The binder covers a surface of a putative acyl-CoA N-acyltransferase from Vibrio where several strands meet neighbouring helices and loops. Aromatic side chains, glycines and prolines make up much of this surface, with polar and charged groups among them.

Target sequence: MKNTQLFQTDRLQISKVELTDANKPDFLQQIPGILTPAVTHALPPHFQGIENSESAKNWLTNALSEGQVLSVMPIESNELMGFVFLYQEDKENLHLGYLLGESYQGKGFAKEMLNGLLQWCADYTETKSIVGGVETSNVASASLLLKLGFTKTLDGKGDTEFYRYDF

The starting design is a 76-residue helical minibinder: MKLTEEELFELYYSGKLNSRQFIEYLFENVFGGDKQALYEFLKKYFEKYFAFSYYAATVRNVAKEFGIDLDEDFKD

In silico complex, binder last:
């Protein structure tokens, strides 16, 4: 089954993940290679221990029950590179999480994907703000969000700082 | 109240409970409907995970269903 593409960039296609994807072995078997300990150690506990297709299916089904999940893949390939997680709190306020597998980090893919997401939201949605949280030790992610036009908010708690993009 | 705290967290960590089911169980079975206790727990426990803003927002919305505003001091 072909998933609905939301947008694409120069190198990436970003598509809606559907519940039926939790029954696709070729998709599920790629998830453990993305959700490695290095990627997930600062994420909620249910992102941990995703080591096979069975745990990947449980994780994906749970993630889809809590919000919208987007896949990040190269144009014209089914190689999974990462995920975007979206929660529309109300019609104007969107919350963002994202991750890329270890081998896809440091290559400009996150910046490219997020630029595409911002443009898609501006062109096709009524969203007025996007909020992302960053662990205080994650200087690379914080720097990226600032470069994209997010501004740091005063709502940080503990080891977390929030960044907001206003359309 | 049949689950220990450790057993409840294990179900949540394994993905067998989503955030709504976890919070509902805490409210009804661990805290006995005590909103102050639930507020204090959610504030402490979930602040660690707010770096994943989508997740923090779902937790805040679930808490509002129980009359709890995690962005404010407890008022009830």

Each design below changes the best design so far, and every change refers to a binder residue. All structures and effects on binding are computational estimates that only experiments could confirm.

## Design 1: Ala57Ser

Ala57Ser is predicted to leave binding about the same. In helix 4, either side chain rests against the target's Tyr87 and His95. Serine adds a hydrogen bond to His95, but the binder's Ser53 loses its own bond to that residue, so the exchange may cancel out. Alanine stays.

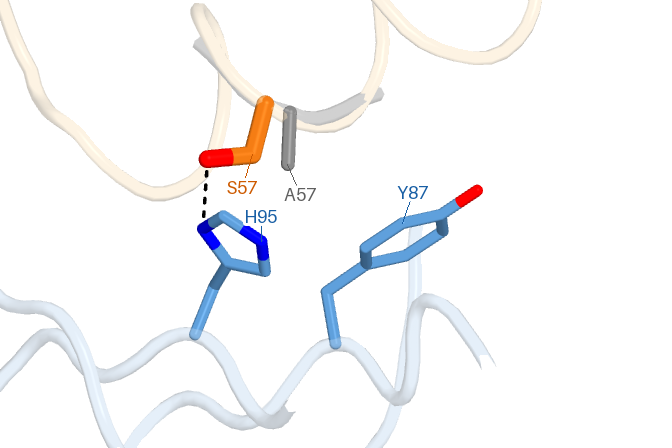
Ala57Ser beside target Tyr87 and His95, with the old side chain gray, the new one orange and target residues blue. Here and below, any dashes link polar atoms that lie close in one sampled model; the text follows the consensus of the predictions, so the two can differ.

## Design 2: Arg60Asn

With Arg60Asn, predicted binding hardly moves. Arginine reaches from helix 4 to form a salt bridge with the target's Glu89, whereas the shorter, neutral asparagine finds no lasting partner. The bridge seems to contribute little, as is common when water competes for charged groups. The change is not kept.

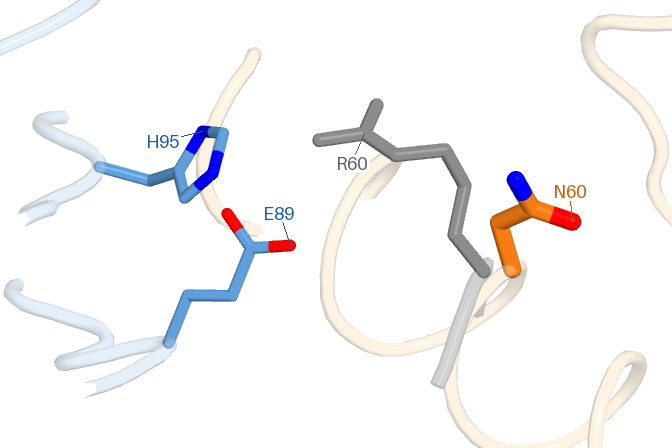
Arg60Asn with target Glu89 and His95.

## Design 3: Ala51Gly

Ala51Gly has no appreciable effect on predicted binding. This loop residue hydrogen-bonds to the target's Thr160 through its backbone, which glycine can do equally well. A new contact between binder Asp76 and target Leu154 brings no evident benefit, and the starting design stands.

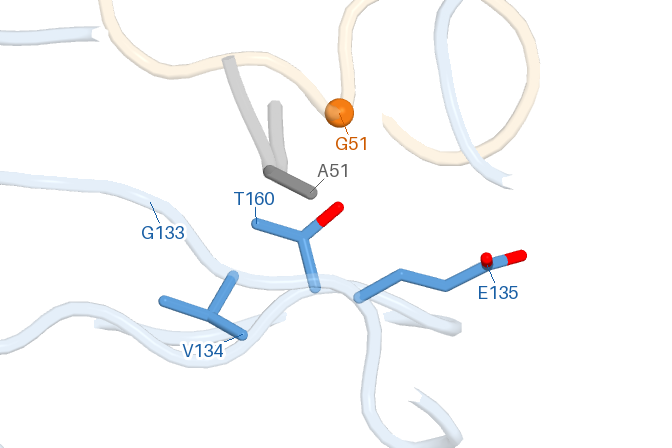
Ala51Gly with target Gly133, Val134, Glu135 and Thr160.

## Design 4: Asn18Lys

Asn18Lys is predicted to weaken binding. The asparagine, in the loop before helix 2, lies against the target's Glu66. A lysine might seem a natural partner for that acid, but the variant cannot be placed reliably on the target, so contacts offer no explanation. Asparagine is retained.

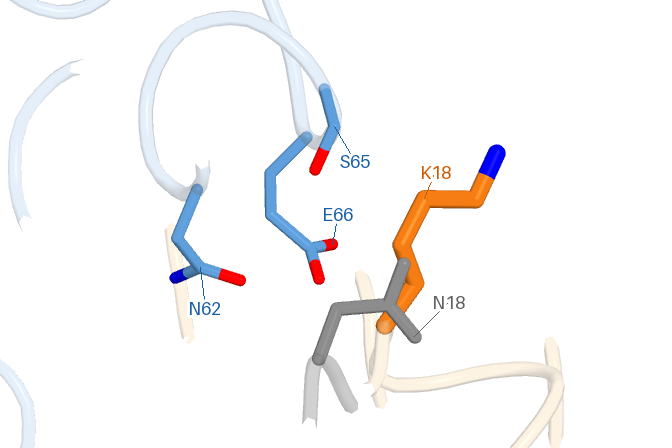
Asn18Lys with target Asn62, Ser65 and Glu66.

## Design 5: Phe52Arg

Phe52Arg is predicted to diminish binding and is set aside. From the loop before helix 4, phenylalanine fits among the target's Leu43, Pro44, Phe47, Phe85 and Gly97. The arginine variant has no dependable binding position, plausibly because this nonpolar pocket cannot compensate a charged group for the water it would lose.

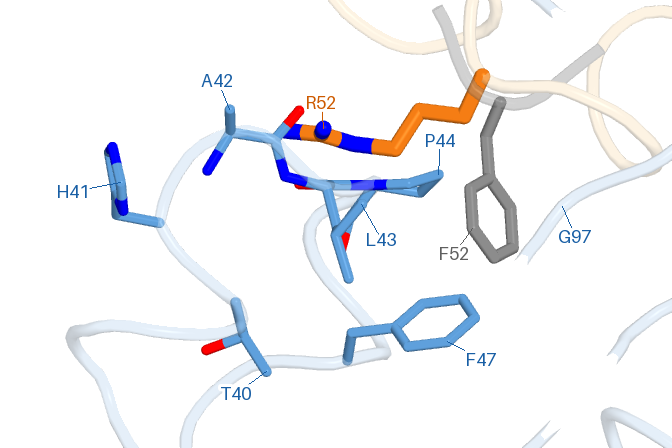
Phe52Arg laid onto the earlier design's pose, with target residues including Leu43, Pro44, Phe47 and Gly97.

## Design 6: Tyr55Phe

Tyr55Phe is predicted to strengthen binding, giving a new best design so far. The ring in helix 4 still meets the target's Pro44 and His46, but without its hydroxyl it no longer touches Glu66. Meanwhile, binder Ala51 gains a backbone-to-backbone hydrogen bond with target Gly133 and a contact with Glu135. The ring appears to do the useful packing, while the hydroxyl may cost more to bury than it returns.

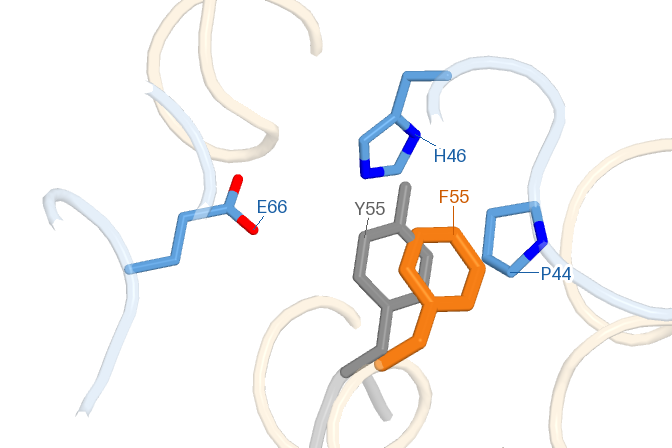
Tyr55Phe with target Pro44, His46 and Glu66.

## Design 7: Ala51Asn + Tyr54His + Ala57Met

Together, Ala51Asn + Tyr54His + Ala57Met are predicted to weaken binding greatly, and none is kept. Beforehand, Ala51 lies along target residues Gly133 to Glu135, Tyr54 fits against target Glu66, Gly67 and Phe85 to Tyr87, and Ala57 meets target Tyr87 and His95. No reliable arrangement emerges afterwards. Crowding at the alanine sites or the smaller, more polar ring at 54 could be responsible, but their effects cannot be separated.

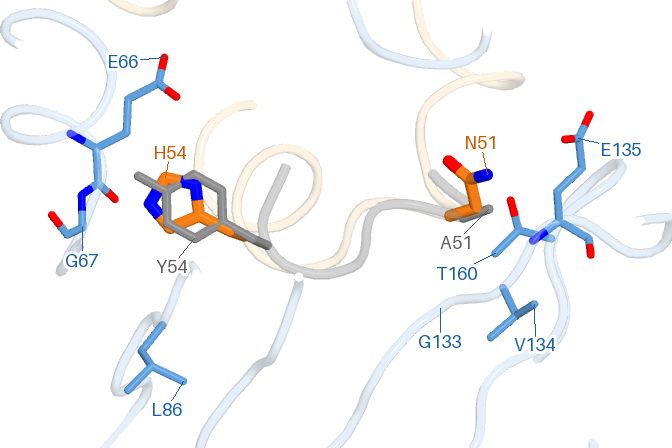
Tyr54His and Ala51Asn with target residues including Glu66, Gly67, Leu86, Gly133 and Glu135.

## Design 8: Ser19Thr + Ser53Ala + Asp71Tyr

Ser19Thr + Ser53Ala + Asp71Tyr is predicted to boost binding substantially, and all three changes are carried forward. Threonine in helix 2 preserves serine's hydrogen bonds to the target's Glu66. Ala53, in helix 4, gives up hydrogen bonds to target His95 and the Val131 backbone, and nestles against Val131, Gly132 and Phe162. In the binder's tail, position 71 trades a backbone hydrogen bond to target Lys157 for a glancing contact with Phe162.

Nearby, binder Tyr54 gains a backbone hydrogen bond with target Leu96, while binder Ala56 and Phe74 reach target Phe162 and Lys157, respectively. Some contacts go, including the hydrogen bonds to target Gly133 and Gly67. A small nonpolar residue at 53 may seat the helix better on the strands, though no single change can be credited.

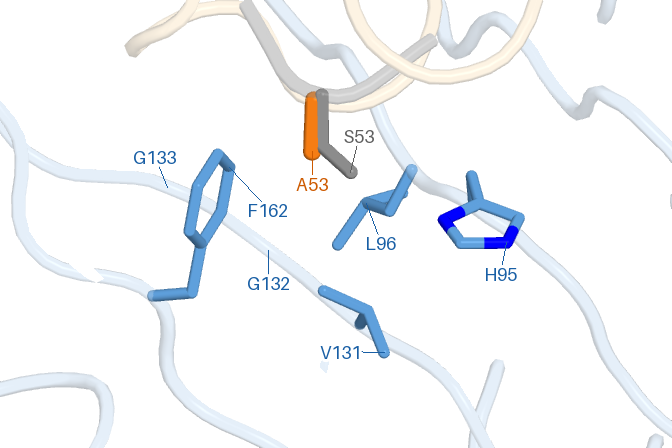
Ser53Ala with target His95, Leu96, Val131, Gly132, Gly133 and Phe162.

## Design 9: Glu47His + Phe55Tyr + Ala56Leu

The combination Glu47His + Phe55Tyr + Ala56Leu is predicted to diminish binding sharply and is dropped. Position 47 in helix 3 still only grazes the target, Tyr55 again touches target Glu66, and Leu56 meets target Phe162 as alanine did. Binder Leu17 loses its hydrogen bond to target Asn62, and binder Tyr49 leaves target Ala42 and Leu43. The restored hydroxyl probably contributes, given design 6, and leucine's bulk may also shift the binder.

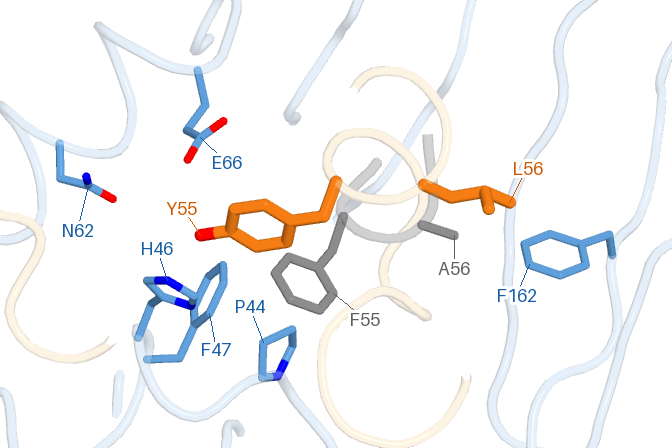
Phe55Tyr and Ala56Leu with target residues including Pro44, His46, Glu66 and Phe162.

## Design 10: Phe74Leu

Predicted binding is essentially unchanged by Phe74Leu. This tail position loses its contact with the target's Lys157, while binder Tyr71 settles against both that lysine and target Phe162. One tail residue may be standing in for another. Phenylalanine remains.

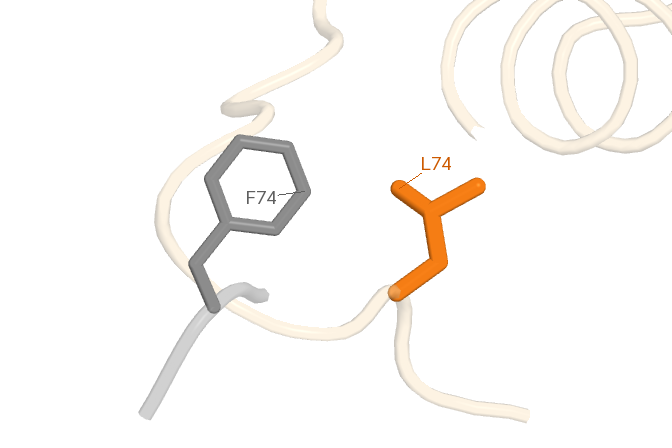
Phe74Leu with the old binder laid onto the new pose and no target residue near enough to draw.

## Design 11: Tyr12Thr + Tyr49Met + Ala53Leu

Tyr12Thr + Tyr49Met + Ala53Leu is predicted to weaken binding severely and is not adopted. In the best design so far, Tyr12 in helix 1 touches and hydrogen-bonds to target His46, Tyr49 in helix 3 covers target Ala42 to Pro45, and Ala53 sits close against the target's strands. The variant's placement is uncertain. Lost ring surfaces and too little room for leucine are both plausible causes.

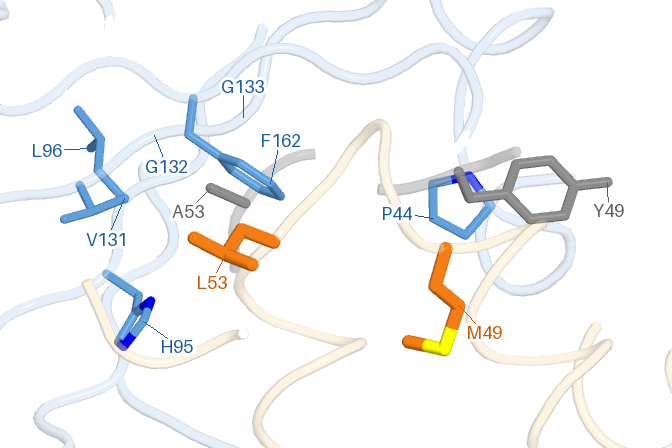
Ala53Leu and Tyr49Met with target residues including Pro44, Val131, Gly132 and Phe162.

## Design 12: Tyr54Arg

On its own, Tyr54Arg is predicted to diminish binding greatly. Tyrosine lies across the target's Phe85, Leu86 and Tyr87, with its backbone bonded to Leu96. With arginine, no trustworthy complex emerges. A flexible, charged chain is probably a poor substitute for a broad ring on this largely nonpolar patch, and tyrosine stays.

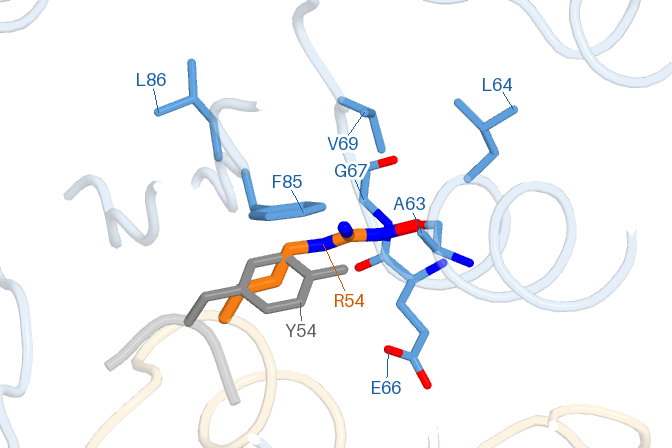
Tyr54Arg with target residues including Glu66, Gly67, Phe85 and Leu86.

## Design 13: Tyr49Leu

Tyr49Leu is predicted to weaken binding by a wide margin and is discarded. Where tyrosine spans the target's Ala42, Leu43, Pro44 and Pro45, leucine merely brushes Pro44. Despite some gains elsewhere, binder Ala51 also loses contact with target Val134 and Glu135, and binder Ala53 with target Val131. Hydrophobicity alone seems insufficient here: the reach and flat face of a ring probably suit this proline-rich stretch.

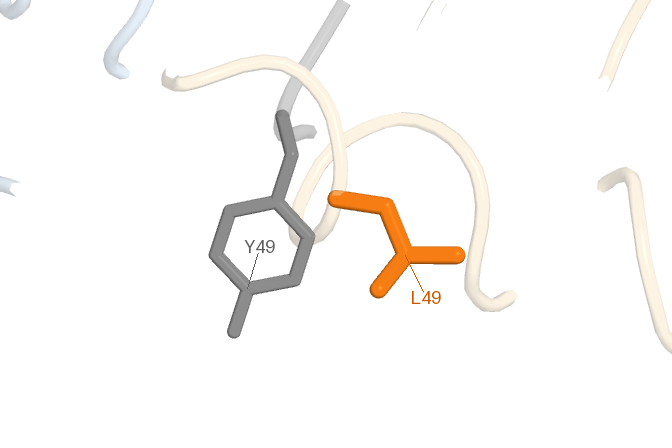
Tyr49Leu with the old binder laid onto the new pose and no target residue within drawing range.

## Design 14: Tyr12Met + Leu17Phe + Phe50Leu

Making Tyr12Met + Leu17Phe + Phe50Leu is predicted to diminish binding strongly, so none is retained. Met12 touches target Pro45 and His46 but lacks tyrosine's hydrogen bond. Phe17 only skims target Asn62, and the backbone hydrogen bonds to it from binder loop positions 15 and 17 disappear, as does the bond between binder Tyr54 and target Leu96. Leu50 in helix 3 packs more fully than phenylalanine, against target Lys157, Thr160 and Phe162. The added packing apparently fails to offset the lost bonds, though blame cannot be assigned to one change.

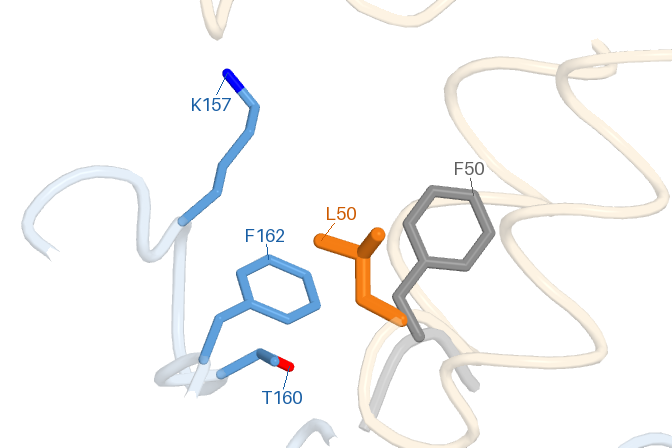
Phe50Leu with target Lys157, Thr160 and Phe162.

## Design 15: Thr19Ser + Tyr54Arg + Ala56Lys

Thr19Ser + Tyr54Arg + Ala56Lys is predicted to weaken binding drastically and is set aside. The original residues meet the target at Glu66, Phe85 to Tyr87, and Phe162, respectively, while the new contacts cannot be established. Tyr54Arg alone produces a large loss in design 12, so it could account for this one, leaving the other changes unjudged.

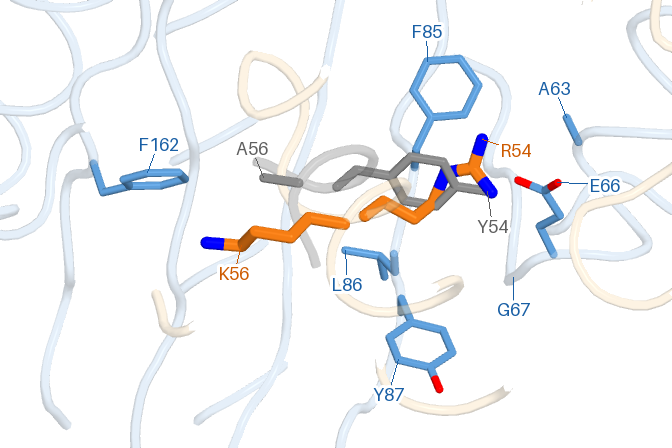
Tyr54Arg and Ala56Lys with target residues including Phe85, Leu86, Tyr87 and Phe162.

## Design 16: Arg20Glu

The charge reversal Arg20Glu is predicted to diminish binding greatly. Arginine in helix 2 has only marginal contact with the target's Glu66, and the glutamate variant has no well-defined position on the target. Direct contacts do not explain so large an effect, although repulsion from Glu66 is one possibility. Arginine is kept.

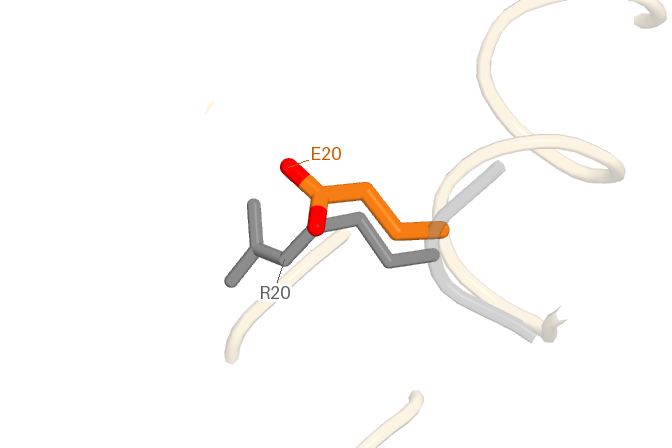
Arg20Glu, with no target residue close enough to show.

## Design 17: Thr58Val

Thr58Val is predicted to boost binding and is adopted. Threonine in helix 4 scarcely reaches the target's Tyr87, whereas valine packs against it, and binder Tyr54 regains a hydrogen bond to the backbone of target Gly67. Replacing a hydroxyl with a methyl group preserves the branched shape and probably offers the aromatic ring a more compatible surface.

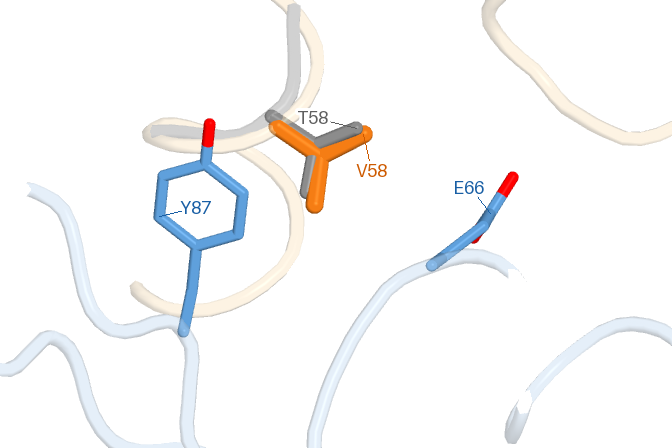
Thr58Val with target Glu66 and Tyr87.

## What the target wants from a binder

Design 17 is the best overall. It carries Ser19Thr + Ser53Ala + Tyr55Phe + Thr58Val + Asp71Tyr, which together are predicted to strengthen binding greatly over the start, and its interface is modelled with confidence.

Final sequence: MKLTEEELFELYYSGKLNTRQFIEYLFENVFGGDKQALYEFLKKYFEKYFAFAYFAAVVRNVAKEFGIDLYEDFKD

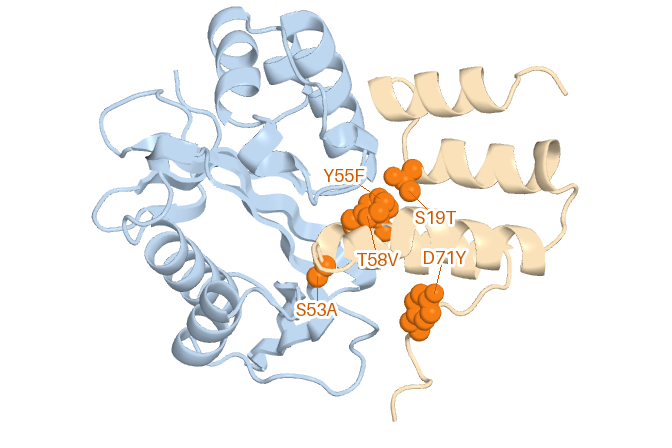
The whole final complex, with the target pale blue, the binder pale orange and side chains that differ from the start as orange spheres.

The predictions favor an aromatic core on the binder: Tyr49 over target Ala42 to Pro45, Phe52 in the pocket lined by target Leu43, Phe47 and Phe85, Tyr54 along target Phe85 to Tyr87, and Phe55 against target Pro44 and His46. In helix 4, they prefer phenylalanine at 55 and valine at 58 to their hydroxyl-bearing counterparts. Alanines at 53, 56 and 57 appear to suit the close approach to the target's strands, although serine is tolerated at 57 and bulkier residues are tested only alongside other changes.

Around this core, the favored design keeps hydrogen bonds from binder Tyr12 to target His46, from the backbone of binder Gly15 and Leu17 to target Asn62, and from binder Thr19 to target Glu66. It also retains Asn18 and Arg20, whereas binder positions 51, 60 and 74 each tolerate a smaller residue. The predictions argue against arginine at 52 or 54, leucine in place of the ring at 49, lysine at 18 and glutamate at 20.